User: The target is a CRAL/TRIO N-terminal domain-containing protein from Bdelloidea.

Target sequence: MITSSPLFDINQLTTEEQEKFTIVHNELQPNYTSYLQYKLNLELDTKFEKEEEENEWNYELHRFLRARKWNVPHTIKCLVEMIKWRMDNHVDLILEHKPTSDRMNLLQKIVPFVDHGYTKTDRPLYIEKSGLFNVDRLLNSFQPGELIQCHIYWLELHCRLARERSRQTGKHIESFALLHDLNGCKVEMRKVE

Starting binder: MKKKVNYIIIYSNDSYGYVKAIELVLKRKGIPITPRLKEYLELLKRLPSGFDDDDVEIEEEEE

Predicted structure:
């Protein structure tokens, strides 16, 4: 039984979309059941809520269907791969992982960025001073694996912000706005008299 | 004096969108994609958090 919530409402889909959603949902029930059991065994700061986990799963099914243009076989393949990737890389734990958040703080000093509310279309807004980006400094300070872990942290945070905005508004919010400020020269940043 | 685009706004929901943002920024700054940077970008593309860039929207502003 697929329930409606502020995060996902099957009644907002067309008849064809509902049929495709239901096929994917039913085909992936064993995979979701295994993933849910995995998540039950995690130590998280937040309480586990089965109904909210189902709502987030349905949101993800919808997001992946949209991304694959409602192609059922491709969507199923992508979701199976996503589940495995999340478990293999401990993605469900990353936002609570203090060493990663500490590395994100250092990264922010090299590539200054800020999260700044929401756009008028309710997308989380991320602002980065990309004109100040020094590739060599970044790659000398971080190994590629650390950068990937920081990116996973960043992605999880922004996906969570989009889901939270979806709950707040009742709209399907699945993307973020990335504002890259291309102004900059290190010399301009800083001569203070 | 050449006019330059000062801001890029990219709408994304996955790692492909972020890689596209990085590639566009590097192009606009004239920074070549070195082998080490390419290694990083390829690792990001393999994350199964996202998809093709069909849903990436790019807006640019000029002054």
């Amino acid at each position: 039984m697929i329930t409606s919530s502020p995060l996902f409402d099957i009644n907002q889909l067309t008849t064809e979309e509902q049929e495709k959603f239901t096929i994917v949902h039913n085909e992936l029930q064993p995979n979701y059941t295994s993933y849910l059991q995995y998540k039950l065994n995690l130590e998280l700061d937040t309480k586990f809520e089965k109904e909210e986990e189902e709502n987030e799963w349905n949101y993800e099914l919808h997001r992946f269907l949209r991304a694959r243009k409602w192609n059922v076989p491709h969507t199923i393949k992508c979701l199976v791969e996503m589940i495995k990737w999340r478990m293999d890389n401990h993605v469900d734990l990353i936002l609570e992982h203090k060493p990663t958040s500490d590395r994100m703080n250092l990264l922010q000093k090299i590539v200054p960025f800020v999260d700044h509310g929401y756009t008028k279309t309710d997308r989380p807004l991320y602002i980065e001073k990309s004109g100040l980006f020094n590739v060599d400094r970044l790659l000398n300070s971080f190994q590629p694996g650390e950068l990937i872990q920081c990116h996973i942290y960043w992605l999880e945070l922004h996906c969570r912000l989009a889901r939270e905005r979806s709950r707040q508004t009742g709209k399907h919010i699945e993307s973020f706005a990335l504002l890259h400020d291309l102004n900059g020269c290190k010399v301009e940043m800083r001569k203070v008299e | 004096m050449k006019k330059k685009v000062n801001y890029i706004i990219i709408y994304s929901n996955d790692s492909y969108g972020y890689v596209k943002a990085i590639e566009l920024v590097l192009k606009r700054k004239g920074i070549p994609i070195t082998p080490r940077l390419k290694e990083y970008l390829e690792l990001l593309k393999r994350l199964p958090s996202g998809f093709d860039d069909d849903d990436v929207e790019i807006e640019e502003e000029e002054e």

Expert: Every structure here, and every gain, loss or lack of change in binding, is a computational estimate rather than a measurement.

User: The first design is R28N+K29Q+L47F+D55E. Binder Arg28 rests on target Leu182, Lys29 hydrogen-bonds to Gly131's backbone, Leu47 touches Trp85, and Asp55 has no steady contact. What happens?

Expert: Predicted binding is weaker, so the starting binder remains the parent. No reliable pose emerges, leaving the new contacts and the responsible substitution unknown.

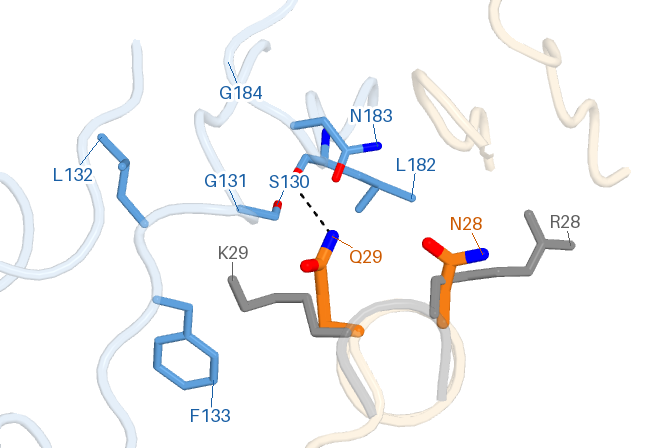
K29Q and R28N near target Gly131, Phe133 and Leu182, with old side chains gray, new ones orange and target residues blue. Only one of the repeated predictions is pictured each time, with dashes for its possible hydrogen bonds; the text goes by what most predictions agree on, which may be fewer bonds.

User: What about I10L+T34P+L47I+G50P? Binder Ile10 pairs with target Leu178 through its backbone and Leu47 touches Trp85, while Thr34 and Gly50 lack steady partners.

Expert: This design has stronger predicted binding and becomes the parent. Leu10 and Ile47 keep those contacts. Pro34 packs against target Val135 and Leu139, and Pro50 against Phe64 and Ala67, with a backbone hydrogen bond to Arg68. The prolines plausibly add nonpolar contact while stiffening their loops, though no substitution is isolated.

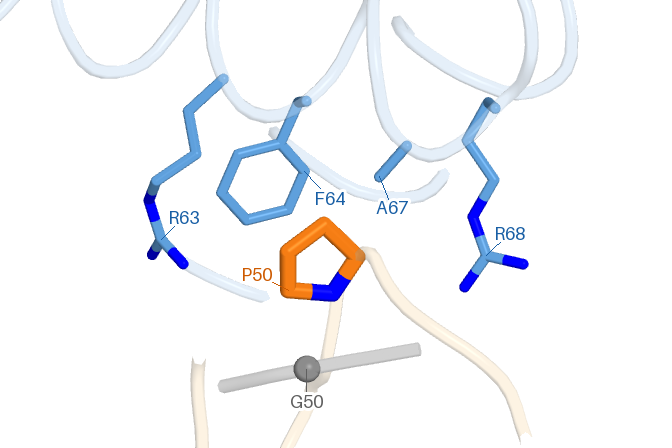
G50P beside target Phe64, Ala67 and Arg68.

User: And A21V? Ala21, in the binder's first helix, lies against target His180.

Expert: Binding is predicted to be stronger, and Val21 is carried forward. It still touches His180, and its larger side chain probably fills the space better. Binder Val25 and Leu37 also gain contact with target Phe133.

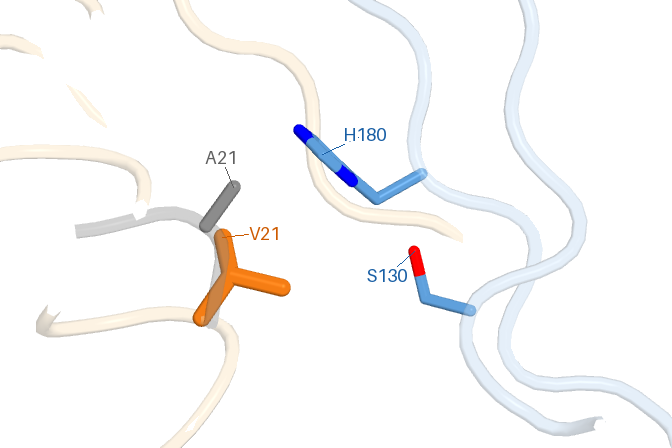
A21V with target Ser130 and His180.

User: Next is N6R+S15A+V25I+R28E. Binder Asn6 pairs with target Leu182's backbone and touches Asn183. Ser15 hydrogen-bonds to His151, Val25 touches Ser130 and Phe133, and Arg28 lies on Leu182 and Cys185.

Expert: The prediction is weaker binding, so the parent stays. Arg6 adds a salt bridge to target Asp181, and Ile25 trades Phe133 for Leu182. Ala15 cannot make serine's hydrogen bond, and Glu28 finds no steady partner. Those losses may outweigh the bridge.

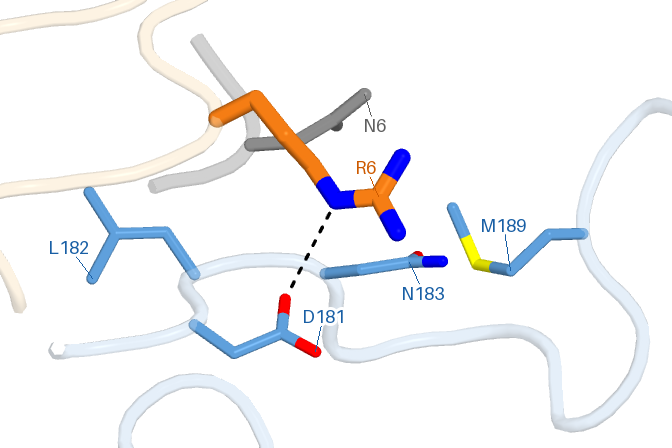
N6R beside target Asp181, Leu182 and Asn183.

User: What does just N6R+V25I do, with binder Asn6 starting at target Leu182 and Asn183, and Val25 at Ser130 and Phe133?

Expert: Predicted binding is about the same, and neither is kept. Arg6 bridges to target Asp181 and Ile25 adds Leu182 and Cys185, but packing is lost elsewhere. This points to S15A, R28E or both as the previous design's problem.

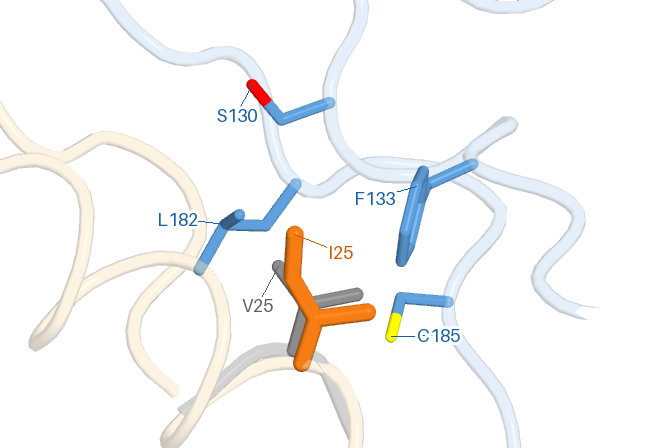
V25I among target Ser130, Phe133, Leu182 and Cys185.

User: How about N6R+S49G? Binder Asn6 has those same partners, and loop residue Ser49 has no steady one.

Expert: Again, predicted binding hardly changes, and the parent stands. Arg6 keeps the backbone bond but forms no salt bridge, suggesting that bridge is not dependable. Gly49 only grazes target Phe64 and Arg68.

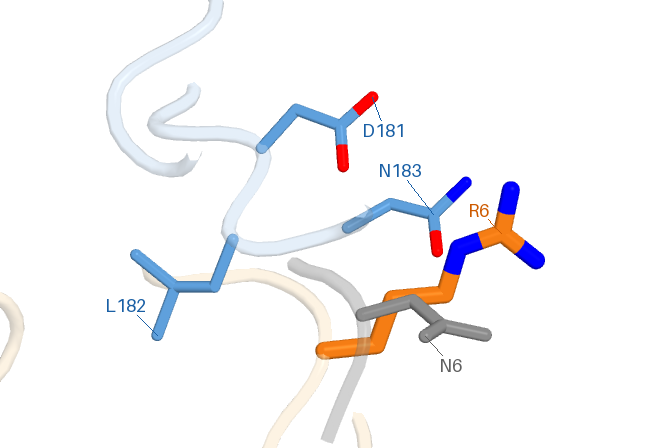
N6R near target Asp181, Leu182 and Asn183.

User: Then comes I8Q+L24W+E39M+P50Y. Binder Ile8 pairs with target His180 and packs on Leu182, which Leu24 grazes. Glu39 touches Pro144, and Pro50 meets Phe64, Ala67 and Arg68.

Expert: These give weaker predicted binding and are dropped. Trp24 packs on target Leu182 and Met39 stays on Pro144. Polar Gln8 retains only its backbone bond, while Tyr50 leaves proline's partners for Leu155. Losing those nonpolar fits may explain the decline.

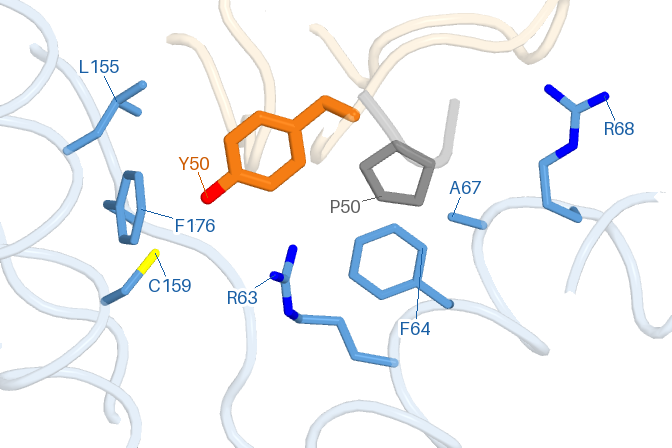
P50Y with target Phe64, Ala67, Arg68 and Leu155.

User: What about Y7R+Y40M? Binder Tyr7 lies across target Leu179 and Asp181, and Tyr40 against Pro144, Leu147 and Ile148.

Expert: Modelled binding is weaker, leaving the parent in place. Arg7 touches only target Leu179, without bridging to Asp181. Met40 keeps its partners, but binder Leu43 loses Pro144. Flat, rigid rings may cover these surfaces better than flexible chains do.

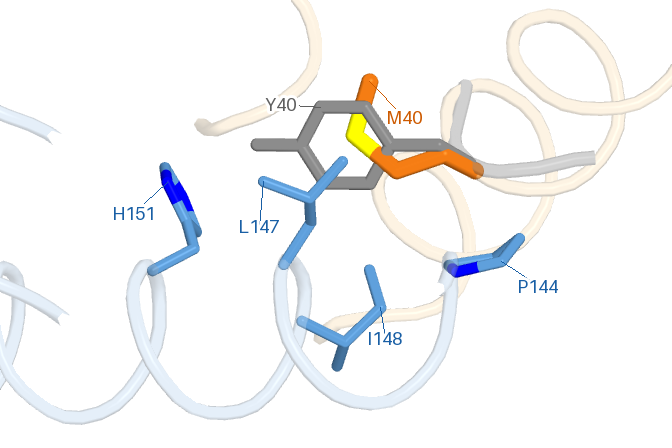
Y40M against target Pro144, Leu147 and Ile148.

User: And I9V+V21A+K29L+L43V? Binder Ile9 touches target Leu179, and Val21 touches His180. Lys29 bonds to Gly131's backbone and contacts Cys185, while Leu43 meets Pro144 and Ile148.

Expert: Predicted binding is much weaker, so the parent is retained. Val9 keeps its contact, but Ala21 only brushes target Leu178 and His180, and Val43 loses Pro144. Leu29 packs locally, yet its side chain cannot hydrogen-bond. Undoing the favorable A21V probably contributes.

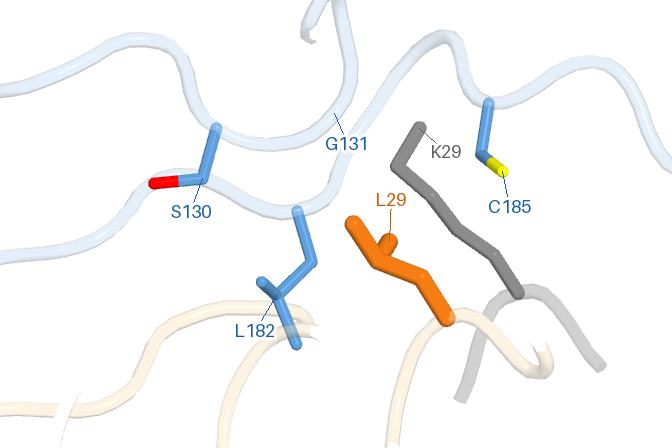
K29L near target Gly131, Leu182 and Cys185, with the old binder overlaid on the new pose.

User: Next is N6R+Y16K. Binder Asn6 contacts target Leu182 and Asn183, and helical Tyr16 has no steady partner.

Expert: Stronger binding is predicted, making this the parent. Arg6 keeps those contacts and bridges to target Asp181, while Lys16 makes no steady contact. That bridge also appeared in a neutral design, so Y16K or the combination may matter. The contacts don't settle it.

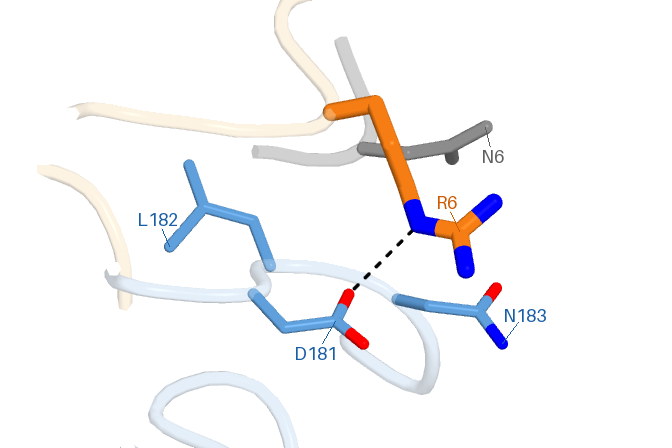
N6R alongside target Asp181, Leu182 and Asn183.

User: What of V25I+V56I? Binder Val25 now touches target Ser130, Phe133 and Cys185. Val56, in the second strand, has no steady contact.

Expert: Predicted binding is essentially unchanged, and neither is adopted. Ile25 adds target Leu182 and Ile56 stays uninvolved, while binder Tyr18 and Lys29 lose hydrogen bonds to target Glu128 and Gly131. Isoleucine at 25 seems tolerated without offering an advantage.

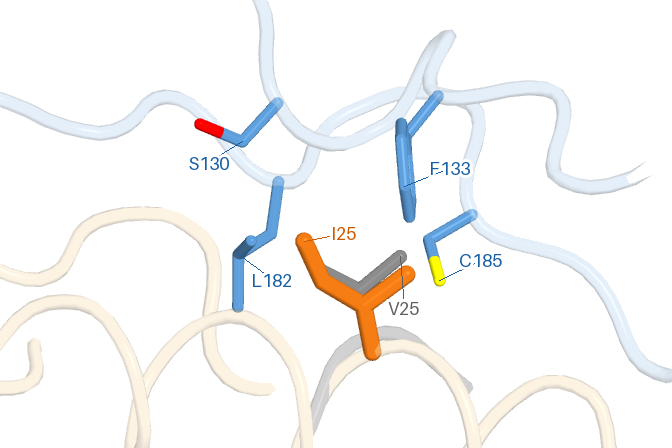
V25I beside target Ser130, Phe133, Leu182 and Cys185.

User: And D53E, where the binder's loop residue Asp53 has no steady partner?

Expert: It makes little difference to predicted binding, and the parent stays. Glu53 preserves the charge and also makes no steady contact. Hydrogen bonds from binder Lys29 to target Gly131 and from Ser49 to Arg68 disappear without evident cost.

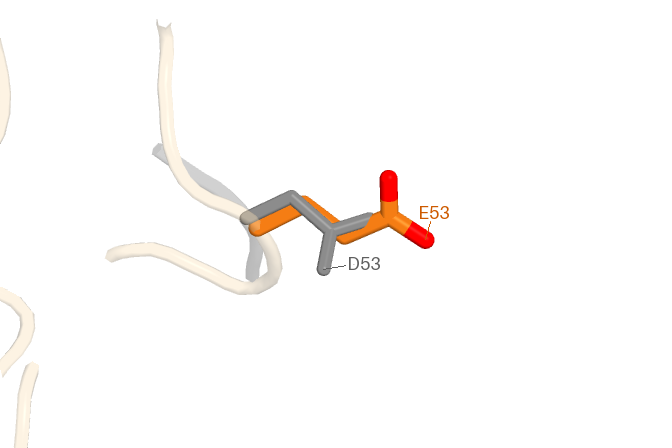
D53E, with no target residue close enough to be drawn.

User: What about K29G+D52R? Binder Lys29 bonds to the backbones of target Gly131 and Phe133 and touches Lys186. Asp52 forms a salt bridge with Arg68.

Expert: The pair has weaker predicted binding and is discarded. Gly29 merely skims target Lys186, Val187 and Glu188, and glycine can loosen a helix. Arg52 puts positive charge near target Arg68 and Lys69, probably turning attraction into repulsion. Either could be responsible.

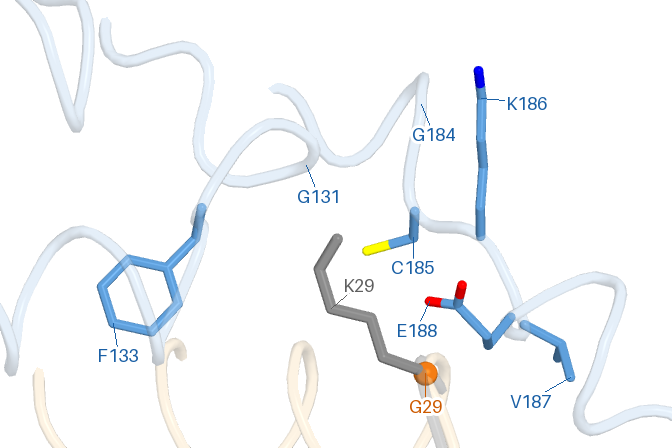
K29G near target Gly131, Phe133 and Lys186.

User: Then Y7Q+V21A+V25H+I31M? Binder Tyr7 covers target Leu179 and Asp181, Val21 touches His180, and Val25 meets Ser130, Phe133 and Cys185. Ile31 has no steady contact.

Expert: Binding comes out far weaker in the prediction, so nothing carries forward. Gln7 keeps only target Leu179, and neither Ala21 nor Met31 holds a contact. His25 hydrogen-bonds to Ser130's backbone but loses Phe133 and Cys185. Binder Arg6's salt bridge also goes. The new polar bond apparently cannot replace the lost packing.

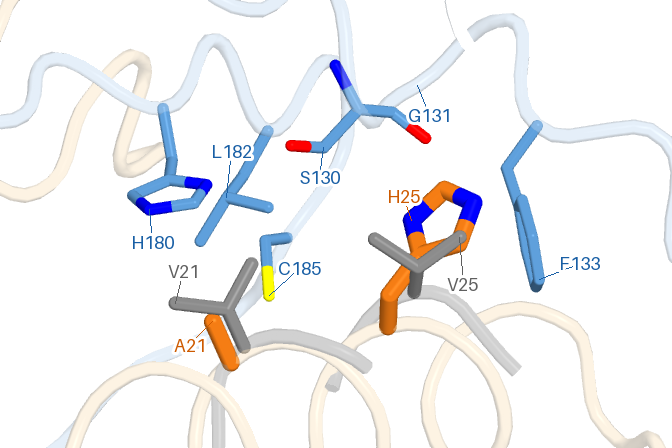
V25H and V21A near target Ser130, Phe133, His180 and Cys185.

User: And R6L+L10W+Y11E+I47Q? Binder Arg6 bonds with target Asp181 and Leu182, and Leu10 pairs with Leu178 and touches His180. Tyr11 contacts Arg123, Ser175 and Ala177, while Ile47 meets Trp85 and Leu155.

Expert: Predicted binding is far weaker, and the parent holds. Leu6 and Trp10 still touch target Leu182 and Leu178 but lose their backbone bonds, while Glu11 and Gln47 only graze the target. Bulky tryptophan may disrupt the strand pairing, and polar glutamine probably suits the hydrophobic patch poorly, though the effects cannot be separated.

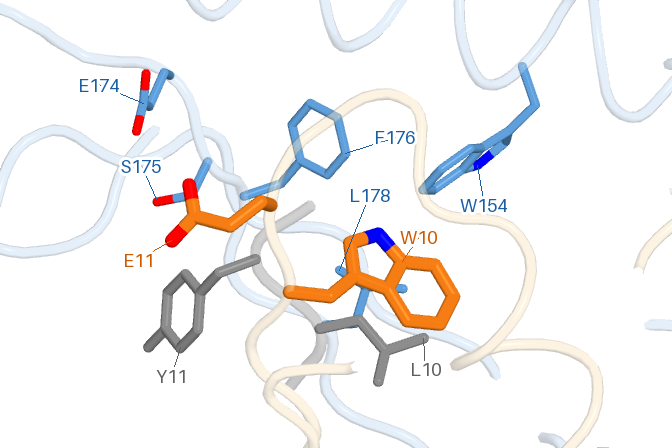
L10W and Y11E near target Ser175, Phe176 and Leu178, with the old binder overlaid on the new pose.

User: Which design is best overall?

Expert: The one carrying N6R+I10L+Y16K+A21V+T34P+L47I+G50P, with a confidently modelled interface and far stronger predicted binding than the start.

Final binder: MKKKVRYIILYSNDSKGYVKVIELVLKRKGIPIPPRLKEYLELLKRIPSPFDDDDVEIEEEEE

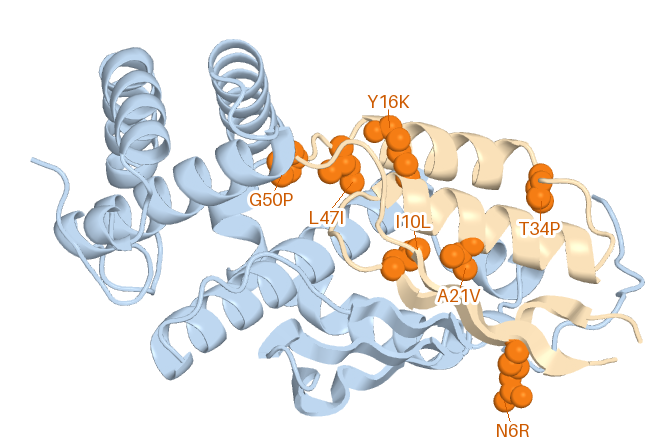
The final complex, with the target pale blue, the binder pale orange and side chains that differ from the start as orange spheres.

User: What does this target want from a binder?

Expert: The predictions favor a strand whose positions 6, 8 and 10 pair with the backbones of target Leu182, His180 and Leu178. The best design has aliphatic side chains at 8 to 10 and tyrosines at 7 and 11. Beside this strand, binder Val21 on target His180 is the best-supported single choice, and position 25 accepts valine or isoleucine.

The remaining preferences are less certain because the substitutions came in groups. Binder Pro34, Tyr40 and Leu43 cover the target's hydrophobic stretch from Val135 to Ile148, Ile47 meets Trp85, and Pro50 meets Phe64 and Ala67. Useful polar pairings appear to be binder Ser15 with target His151, Lys29 with the backbone around Gly131, Asp52 with Arg68 and possibly Arg6 with Asp181.

The predictions disfavor alanine at 21 and, more tentatively, polar replacements at packing sites, large aromatics at 10 or 50, and positive charge facing target Arg68.